# Antibody mutations against a gamma-glutamylcyclotransferase AIG2-like domain

This site posed a problem of mixed chemistry: a binder had to satisfy acidic and basic helical side chains while covering nonpolar and aromatic residues beside them. The target was a gamma-glutamylcyclotransferase AIG2-like domain-containing protein from Actinomycetota, and the binder was an antibody Fv. All structures and binding changes were predicted computationally, and none was confirmed by measurement.

Target: MEKPPVFVYGTLKQGEKLFHHISHTVKEILPAYIEGTLYDTPFGYPLLVCGNAEDSPRITGTLLIPLDDLYDEMVRIIDVIEGEAGFSKELKEVTLESGSRLGAIVHCYHEPPPYAQPFYGTEWP

Starting Fv: VH: QVQLKQSGPGLVQPSQSLSITCTVSGFSLTKYHIHWVRQSPGKGLEWLGVIDKDGDTLYNTPFTSRLSINKDNSKSQVFFKMNSLQSNDTAIYYCARLEVRNGELSIYWGQGTLVTVSA VL: DILLTQSPVILSVSPGERVSFSCRASQSVRAQLHWYQQRTNGSPRLLIKYANQLDSGIPSRFSGSGSGTDFTLSINSVESEDIADYYCQQVFDYPKTFGAGTKLELK

Folding the sequences together gives this model.
Amino acid sequence: MEKPPVFVYGTLKQGEKLFHHISHTVKEILPAYIEGTLYDTPFGYPLLVCGNAEDSPRITGTLLIPLDDLYDEMVRIIDVIEGEAGFSKELKEVTLESGSRLGAIVHCYHEPPPYAQPFYGTEWP
Amino acid sequence: QVQLKQSGPGLVQPSQSLSITCTVSGFSLTKYHIHWVRQSPGKGLEWLGVIDKDGDTLYNTPFTSRLSINKDNSKSQVFFKMNSLQSNDTAIYYCARLEVRNGELSIYWGQGTLVTVSA
Amino acid sequence: DILLTQSPVILSVSPGERVSFSCRASQSVRAQLHWYQQRTNGSPRLLIKYANQLDSGIPSRFSGSGSGTDFTLSINSVESEDIADYYCQQVFDYPKTFGAGTKLELK
Repeated sequence: MEKPPVFVYGTLKQGEKLFHHISHTVKEILPAYIEGTLYDTPFGYPLLVCGNAEDSPRITGTLLIPLDDLYDEMVRIIDVIEGEAGFSKELKEVTLESGSRLGAIVHCYHEPPPYAQPFYGTEWP
Repeated sequence: QVQLKQSGPGLVQPSQSLSITCTVSGFSLTKYHIHWVRQSPGKGLEWLGVIDKDGDTLYNTPFTSRLSINKDNSKSQVFFKMNSLQSNDTAIYYCARLEVRNGELSIYWGQGTLVTVSA
Repeated sequence: DILLTQSPVILSVSPGERVSFSCRASQSVRAQLHWYQQRTNGSPRLLIKYANQLDSGIPSRFSGSGSGTDFTLSINSVESEDIADYYCQQVFDYPKTFGAGTKLELK
């Protein structure tokens, strides 16, 4: 998929602390789900460990669809923010409320870091 | 050893440009972010912006129109440029490496560059 | 931008006294607050990270507490080497703002 949208599940969701940095780039916001394990951190943001469809919980987030001429700007800003916190940029399938699946950019870890804390839910906060 | 060495102090006339080179050693710019912070008598410590490992930038809003941060990974250099300086831009300018690895925050500061904007 | 208000502006104490520095944020920053020491002619030095975690190599007489909007840095027994300016920084949102600082001086 050329120019996949971005799946967000934490501080970049609409209504969360960092959304204002990218709000001007957003065309559409859709509820979406990804397979993985969600952790809390002592740093005020969640951490997703990306999983596989059969064995991982379904985590609630949103899909950010950029305005056509602002795609690169949205991704750049998100990459700076997420990269500072050590997240890996991955292409993963997400599921829309319609049941449709599509590829999306996700910032996640491959395994929980030592500071990851249990999170007992499927949607942060 | 991790080091960040900045180009020397500067005298800048009003409305001119400031350029500072931050040369790093002991790590690769392809793996770490570099932040810029200044310190002035009037506003104290101010975060100016960041350039990430991939070369993307995020600037503090008042500086977006006149600040440009770039880098050359092969030369281990980060370039800070700010245009249209005025007297209240007189400050010590720092580059810094800030990172979180395995829950451990580390910060390495450059030595600072005193920039004086002549009256 | 998140405003950090430090108080007092100047603390004057005798060696051996306990001292506390206050930092208040204009909105919750949860635990995303750091404390720095800056001696004359030095670069800032990280003391406390994430409100209450002592950085490596920092003497145990330093401690931090608080969350949300109210934060405190404490020195249990001030030593002459502690004479410096002290700053808080929030890292909850961009721009990562600093307080204006508190100067610690000896009587």

Antibody residues carry the label VH or VL and are numbered sequentially along each chain. Each mutant was built on and compared with the baseline, the best design up to that point.

## VL CDR3 and VH CDR2

VL F92L replaced a phenylalanine that lay against target Lys17 and hydrogen-bonded to it through its backbone. The mutant was predicted to bind more strongly and became the baseline. VL Leu92 kept the side-chain contact but not the hydrogen bond. An aliphatic group apparently sufficed beside the lysine, although the contacts did not explain the gain.

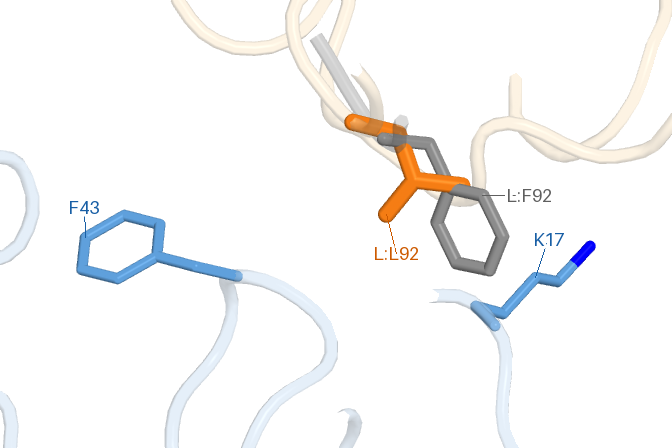
VL F92L near target Lys17 and Phe43, with the old side chain gray, the new one orange and target residues blue. Here and below, any dashes link polar atoms that lie close in one sampled model; the text follows the consensus of the predictions, so the two can differ.

VH T57M altered a residue whose backbone hydrogen-bonded to target Arg76. It seemed not to matter for modelled binding and was set aside. VH Met57 made the same bond, as expected of a contact that does not use the side chain.

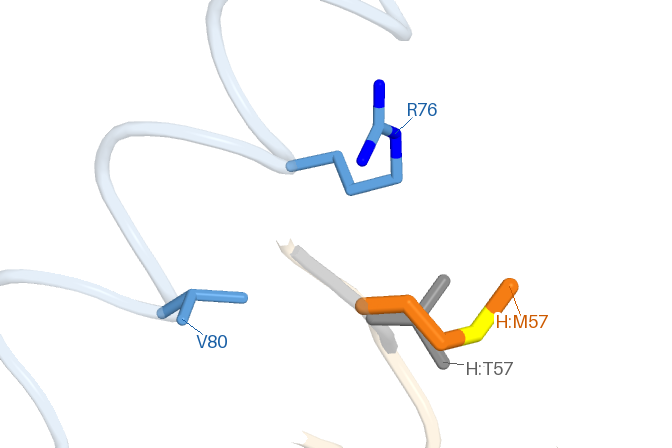
VH T57M with target Arg76 and Val80.

VL D93I removed an aspartate that rested on target Leu18 and hydrogen-bonded to target His20 and His21. Set against the baseline, its predicted binding was far inferior, and it was rejected. The complex could not be modelled reliably. Isoleucine has no polar side-chain atoms, so it probably left the histidines without a partner.

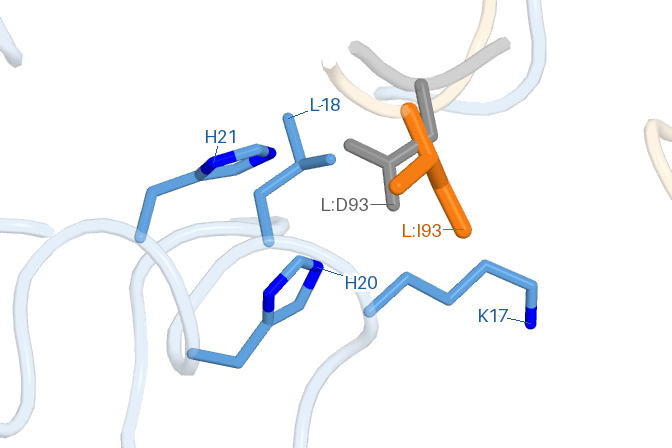
VL D93I with target Lys17, Leu18, His20 and His21.

The next mutant paired VH D56Y, at a residue touching target Arg76, with VL D93A, at the histidine contact. Together they were expected to make a far looser binder and were discarded. No dependable structure emerged. Alanine, like isoleucine, could not hydrogen-bond to the histidines, but a penalty from the tyrosine could not be excluded.

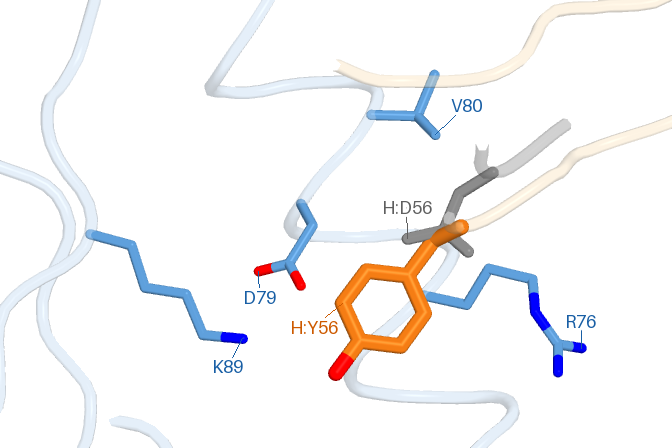
VH D56Y with target Arg76, Asp79, Val80 and Lys89.

## VH CDR3 and the CDR1 loops

VH G103R replaced a CDR3 glycine that only grazed target Phe43 and Tyr115. Introducing it increased the computed affinity, and it was carried forward. VH Arg103 made no persistent contact itself, but nearby VH Arg101 now reached target Ala85. The benefit was probably indirect, perhaps because replacing a flexible glycine changed the loop's preferred shape.

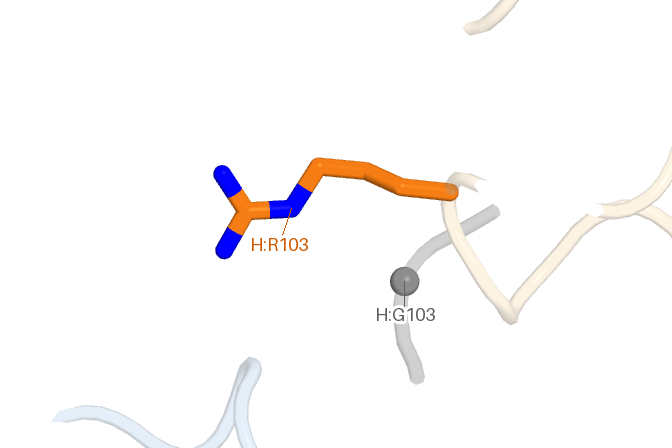
VH G103R, with the old binder superimposed on the new pose.

VH I34F enlarged a CDR1 residue that had no lasting contact with the target. In the model, it left the Fv binding about as tightly, and it was not kept. The phenylalanine also stayed clear of the target, which probably explained the indifference.

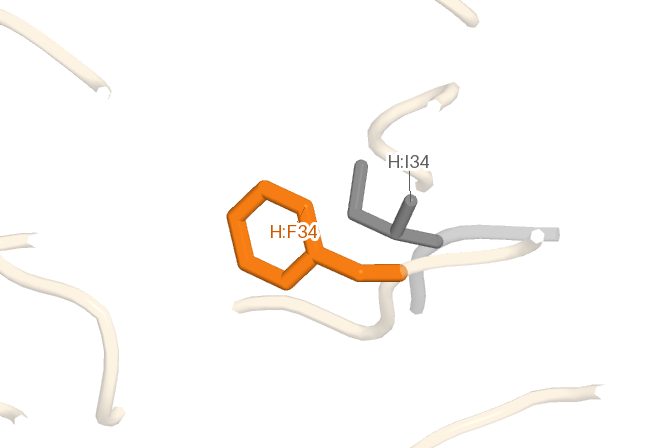
Close-up of VH I34F.

VH N102R, at a CDR3 position without regular target contact, was combined with VL R30Y, whose arginine lay against target Gly44. This mutant was predicted to bind far more strongly and became the baseline. VH Arg102 brushed target Pro114, while VL Tyr30 retained the Gly44 contact. A flat ring may suit the surface exposed at a glycine, and removing a positive charge near target Lys17 may have helped. Neither mutation was tested alone, so the gain belonged to the pair.

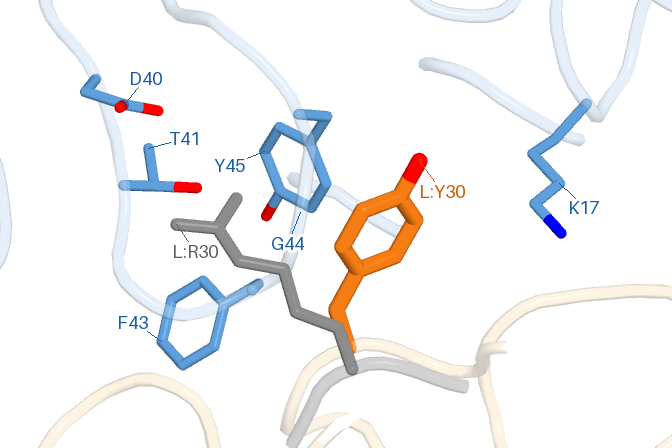
VL R30Y with target Lys17, Asp40, Thr41, Phe43, Gly44 and Tyr45.

VL S28G and VL L92F changed neighbors of target Lys17: the serine hydrogen-bonded to it through its backbone, and the leucine lay against it. The pair made little difference to predicted binding, and the baseline stood. VL Phe92 still touched Lys17, but VL Gly28 did not, and the hydrogen bond from VL Gln27 to that lysine disappeared. New contacts, VL Tyr30 with target Phe43 and VH Leu58 with target Val80, may have compensated.

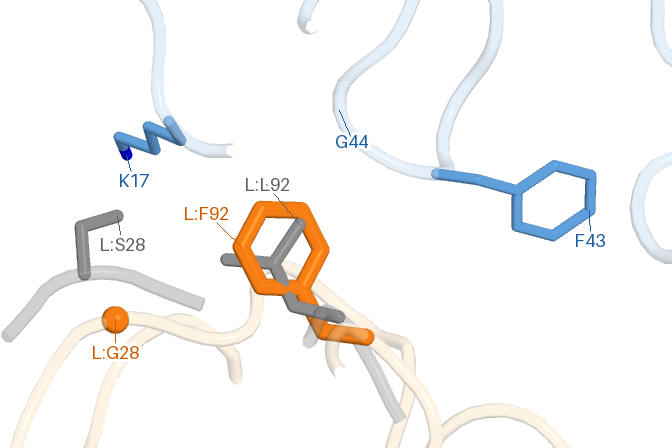
VL L92F and S28G with target Lys17, Phe43 and Gly44.

VH R103G restored glycine where the arginine had no stable target contact. Its computed binding was inferior to the baseline, so the arginine stayed. Although VH Glu99 gained contact with target Glu84, VH Arg101 lost target Phe43, Tyr115 and its hydrogen bond to the Glu84 backbone. This supported the inference that VH Arg103 helped position VH Arg101.

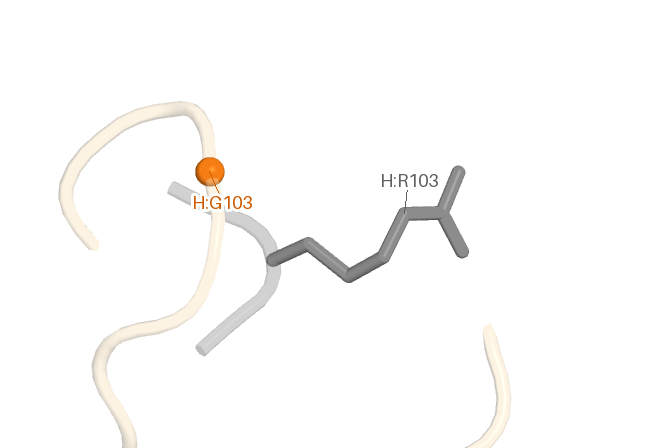
VH R103G, with the old binder overlaid on the new pose.

## VL residues near target Pro42 and Phe43

VL A31G trimmed an alanine that lightly touched target Pro42, and the accompanying VL Q53W replaced a CDR2 glutamine that did not engage the target. The combination was predicted to make a looser binder and was dropped. VL Gly31 still skimmed Pro42, and VL Trp53 settled against target Phe43, but VH Arg101 lost Phe43 and target Tyr115. This mutant alone could not show which mutation was responsible.

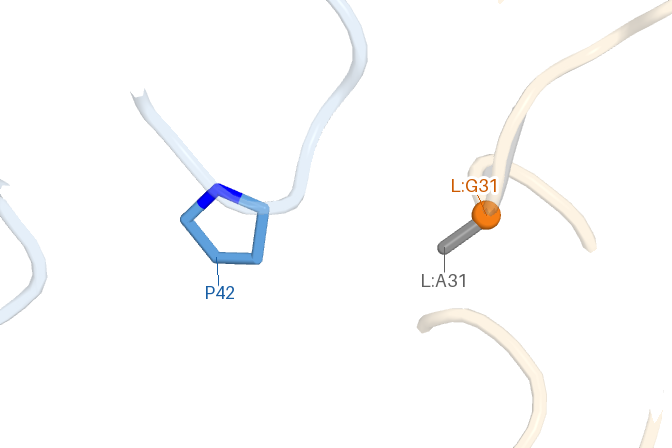
VL A31G with target Pro42.

VL Q53W was then made by itself, replacing the same noncontacting glutamine. Introducing it decreased the predicted affinity, and it was rejected. The tryptophan again met target Phe43, while VH Arg101 lost that residue, Tyr115 and the Glu84 backbone. The bulky ring probably competed with the CDR3 arginine, gaining an aromatic contact at the cost of a more useful set. The glycine was thus not needed to explain the previous decline.

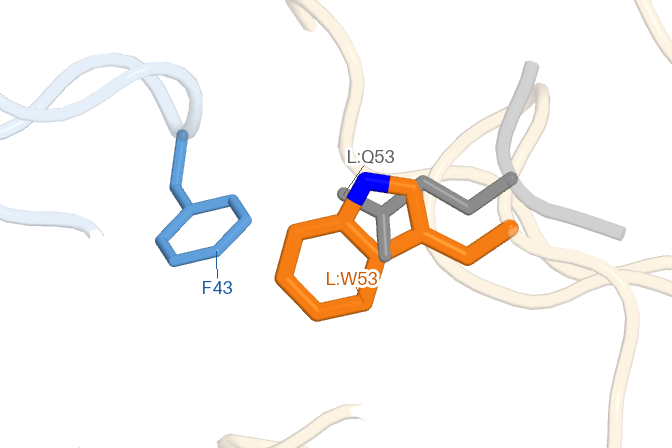
VL Q53W with target Phe43.

## Around target Glu84

VH H35R replaced a histidine hydrogen-bonded to target Glu84, while VL Y50S shrank a tyrosine resting on target Phe43. The modelled Fv bound less tightly, and neither mutation was retained. VH Arg35 formed a salt bridge with Glu84, VL Ser50 still touched Phe43, and new contacts included a backbone hydrogen bond between VL Ala31 and target Pro42. However, VH His33 lost its bond to the target Val80 backbone, and VH Arg101 lost Phe43 and the Glu84 backbone. Crowding by the longer arginine, poorer coverage by serine, or both may have outweighed the salt bridge.

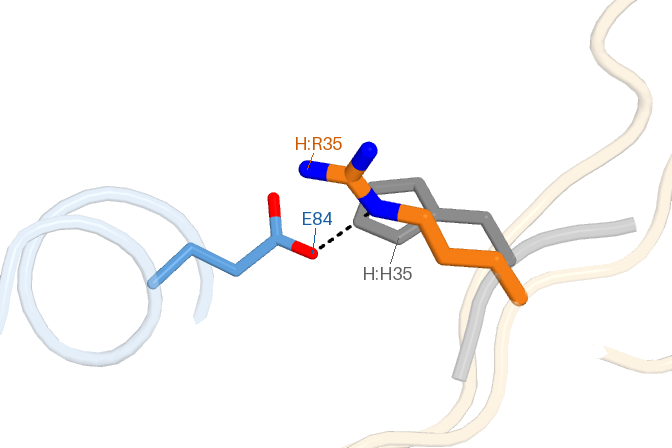
VH H35R with target Glu84.

VL Y94R replaced a CDR3 tyrosine that lay against target Ile81 and Glu84 and hydrogen-bonded to the latter. The mutant was predicted to bind far less strongly and was discarded. Its placement on the target was uncertain. Arginine probably could not reproduce the ring's fit against Ile81, and it added positive charge where VL Lys96 already paired with Glu84.

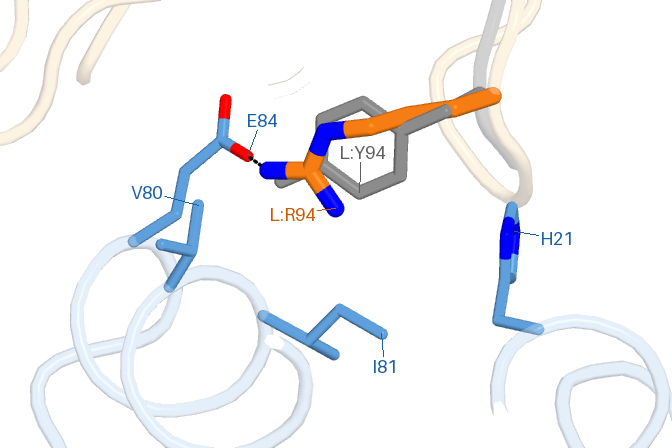
VL Y94R with target His21, Val80, Ile81 and Glu84.

## VH CDR2 along the target helix

VH D56E lengthened the acidic side chain touching target Arg76. It had no appreciable effect on computed binding, so the aspartate remained. VH Glu56 preserved both charge and contact, suggesting that this position had room for an extra methylene group.

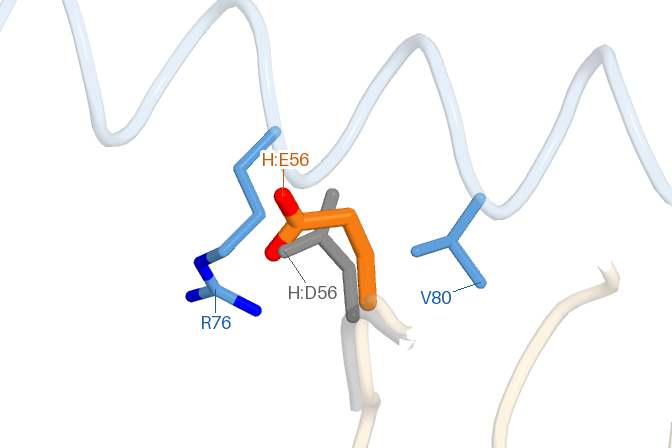
VH D56E with target Arg76 and Val80.

VH D52Q replaced an aspartate that sat against target Val80. Compared with the baseline, its predicted binding was far inferior, and it was not adopted. No trustworthy arrangement of the complex was obtained. The longer glutamine may have crowded the helix, or the carboxylate may have supported the CDR2 loop; the Val80 contact alone did not explain so large a loss.

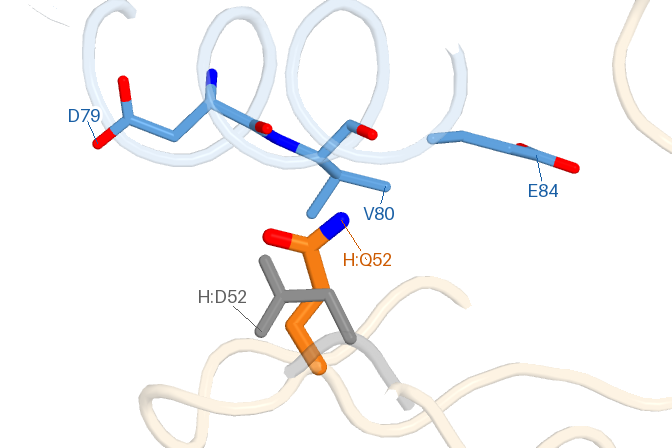
VH D52Q with target Asp79, Val80 and Glu84.

## The resulting Fv

The best design carried VH N102R and G103R with VL R30Y and F92L. It was predicted to bind far better than the starting Fv, through a confidently modelled interface.

Final Fv: VH: QVQLKQSGPGLVQPSQSLSITCTVSGFSLTKYHIHWVRQSPGKGLEWLGVIDKDGDTLYNTPFTSRLSINKDNSKSQVFFKMNSLQSNDTAIYYCARLEVRRRELSIYWGQGTLVTVSA VL: DILLTQSPVILSVSPGERVSFSCRASQSVYAQLHWYQQRTNGSPRLLIKYANQLDSGIPSRFSGSGSGTDFTLSINSVESEDIADYYCQQVLDYPKTFGAGTKLELK

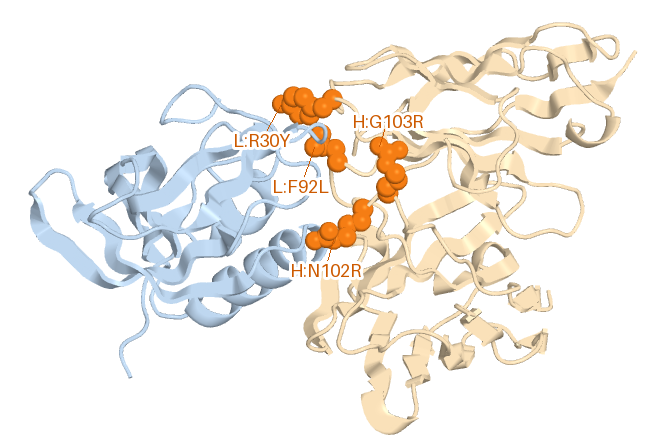
The final complex, with the target pale blue, the binder pale orange and side chains differing from the start as orange spheres.

## What the target wants from a binder

The predictions favored a polar network around target Glu84: hydrogen bonds from VH His35 and VL Tyr94, a salt bridge from VL Lys96, and bonds to its backbone from VH His33 and Arg101. VL Tyr94 also supplied a ring against target Ile81. Short acidic side chains were preferred at VL Asp93, facing target His20 and His21, and VH Asp52, beside target Val80. Near target Arg76, VH position 56 accepted either acid, and position 57 contributed through its backbone.

Target Phe43 was best served by VL Gln32, VL Tyr50 and VH Arg101, the last apparently supported by VH Arg103. Leucine at VL position 92 suited target Lys17, and VL Tyr30 over target Gly44 was favored in combination with VH Arg102.

The predictions argued against a nonpolar residue at VL position 93, arginine at VL 94, glutamine at VH 52, glycine at VH 103, tryptophan at VL 53, and VH H35R combined with VL Y50S. An added salt bridge or aromatic contact did not pay when VH Arg101 lost contacts with the target in exchange.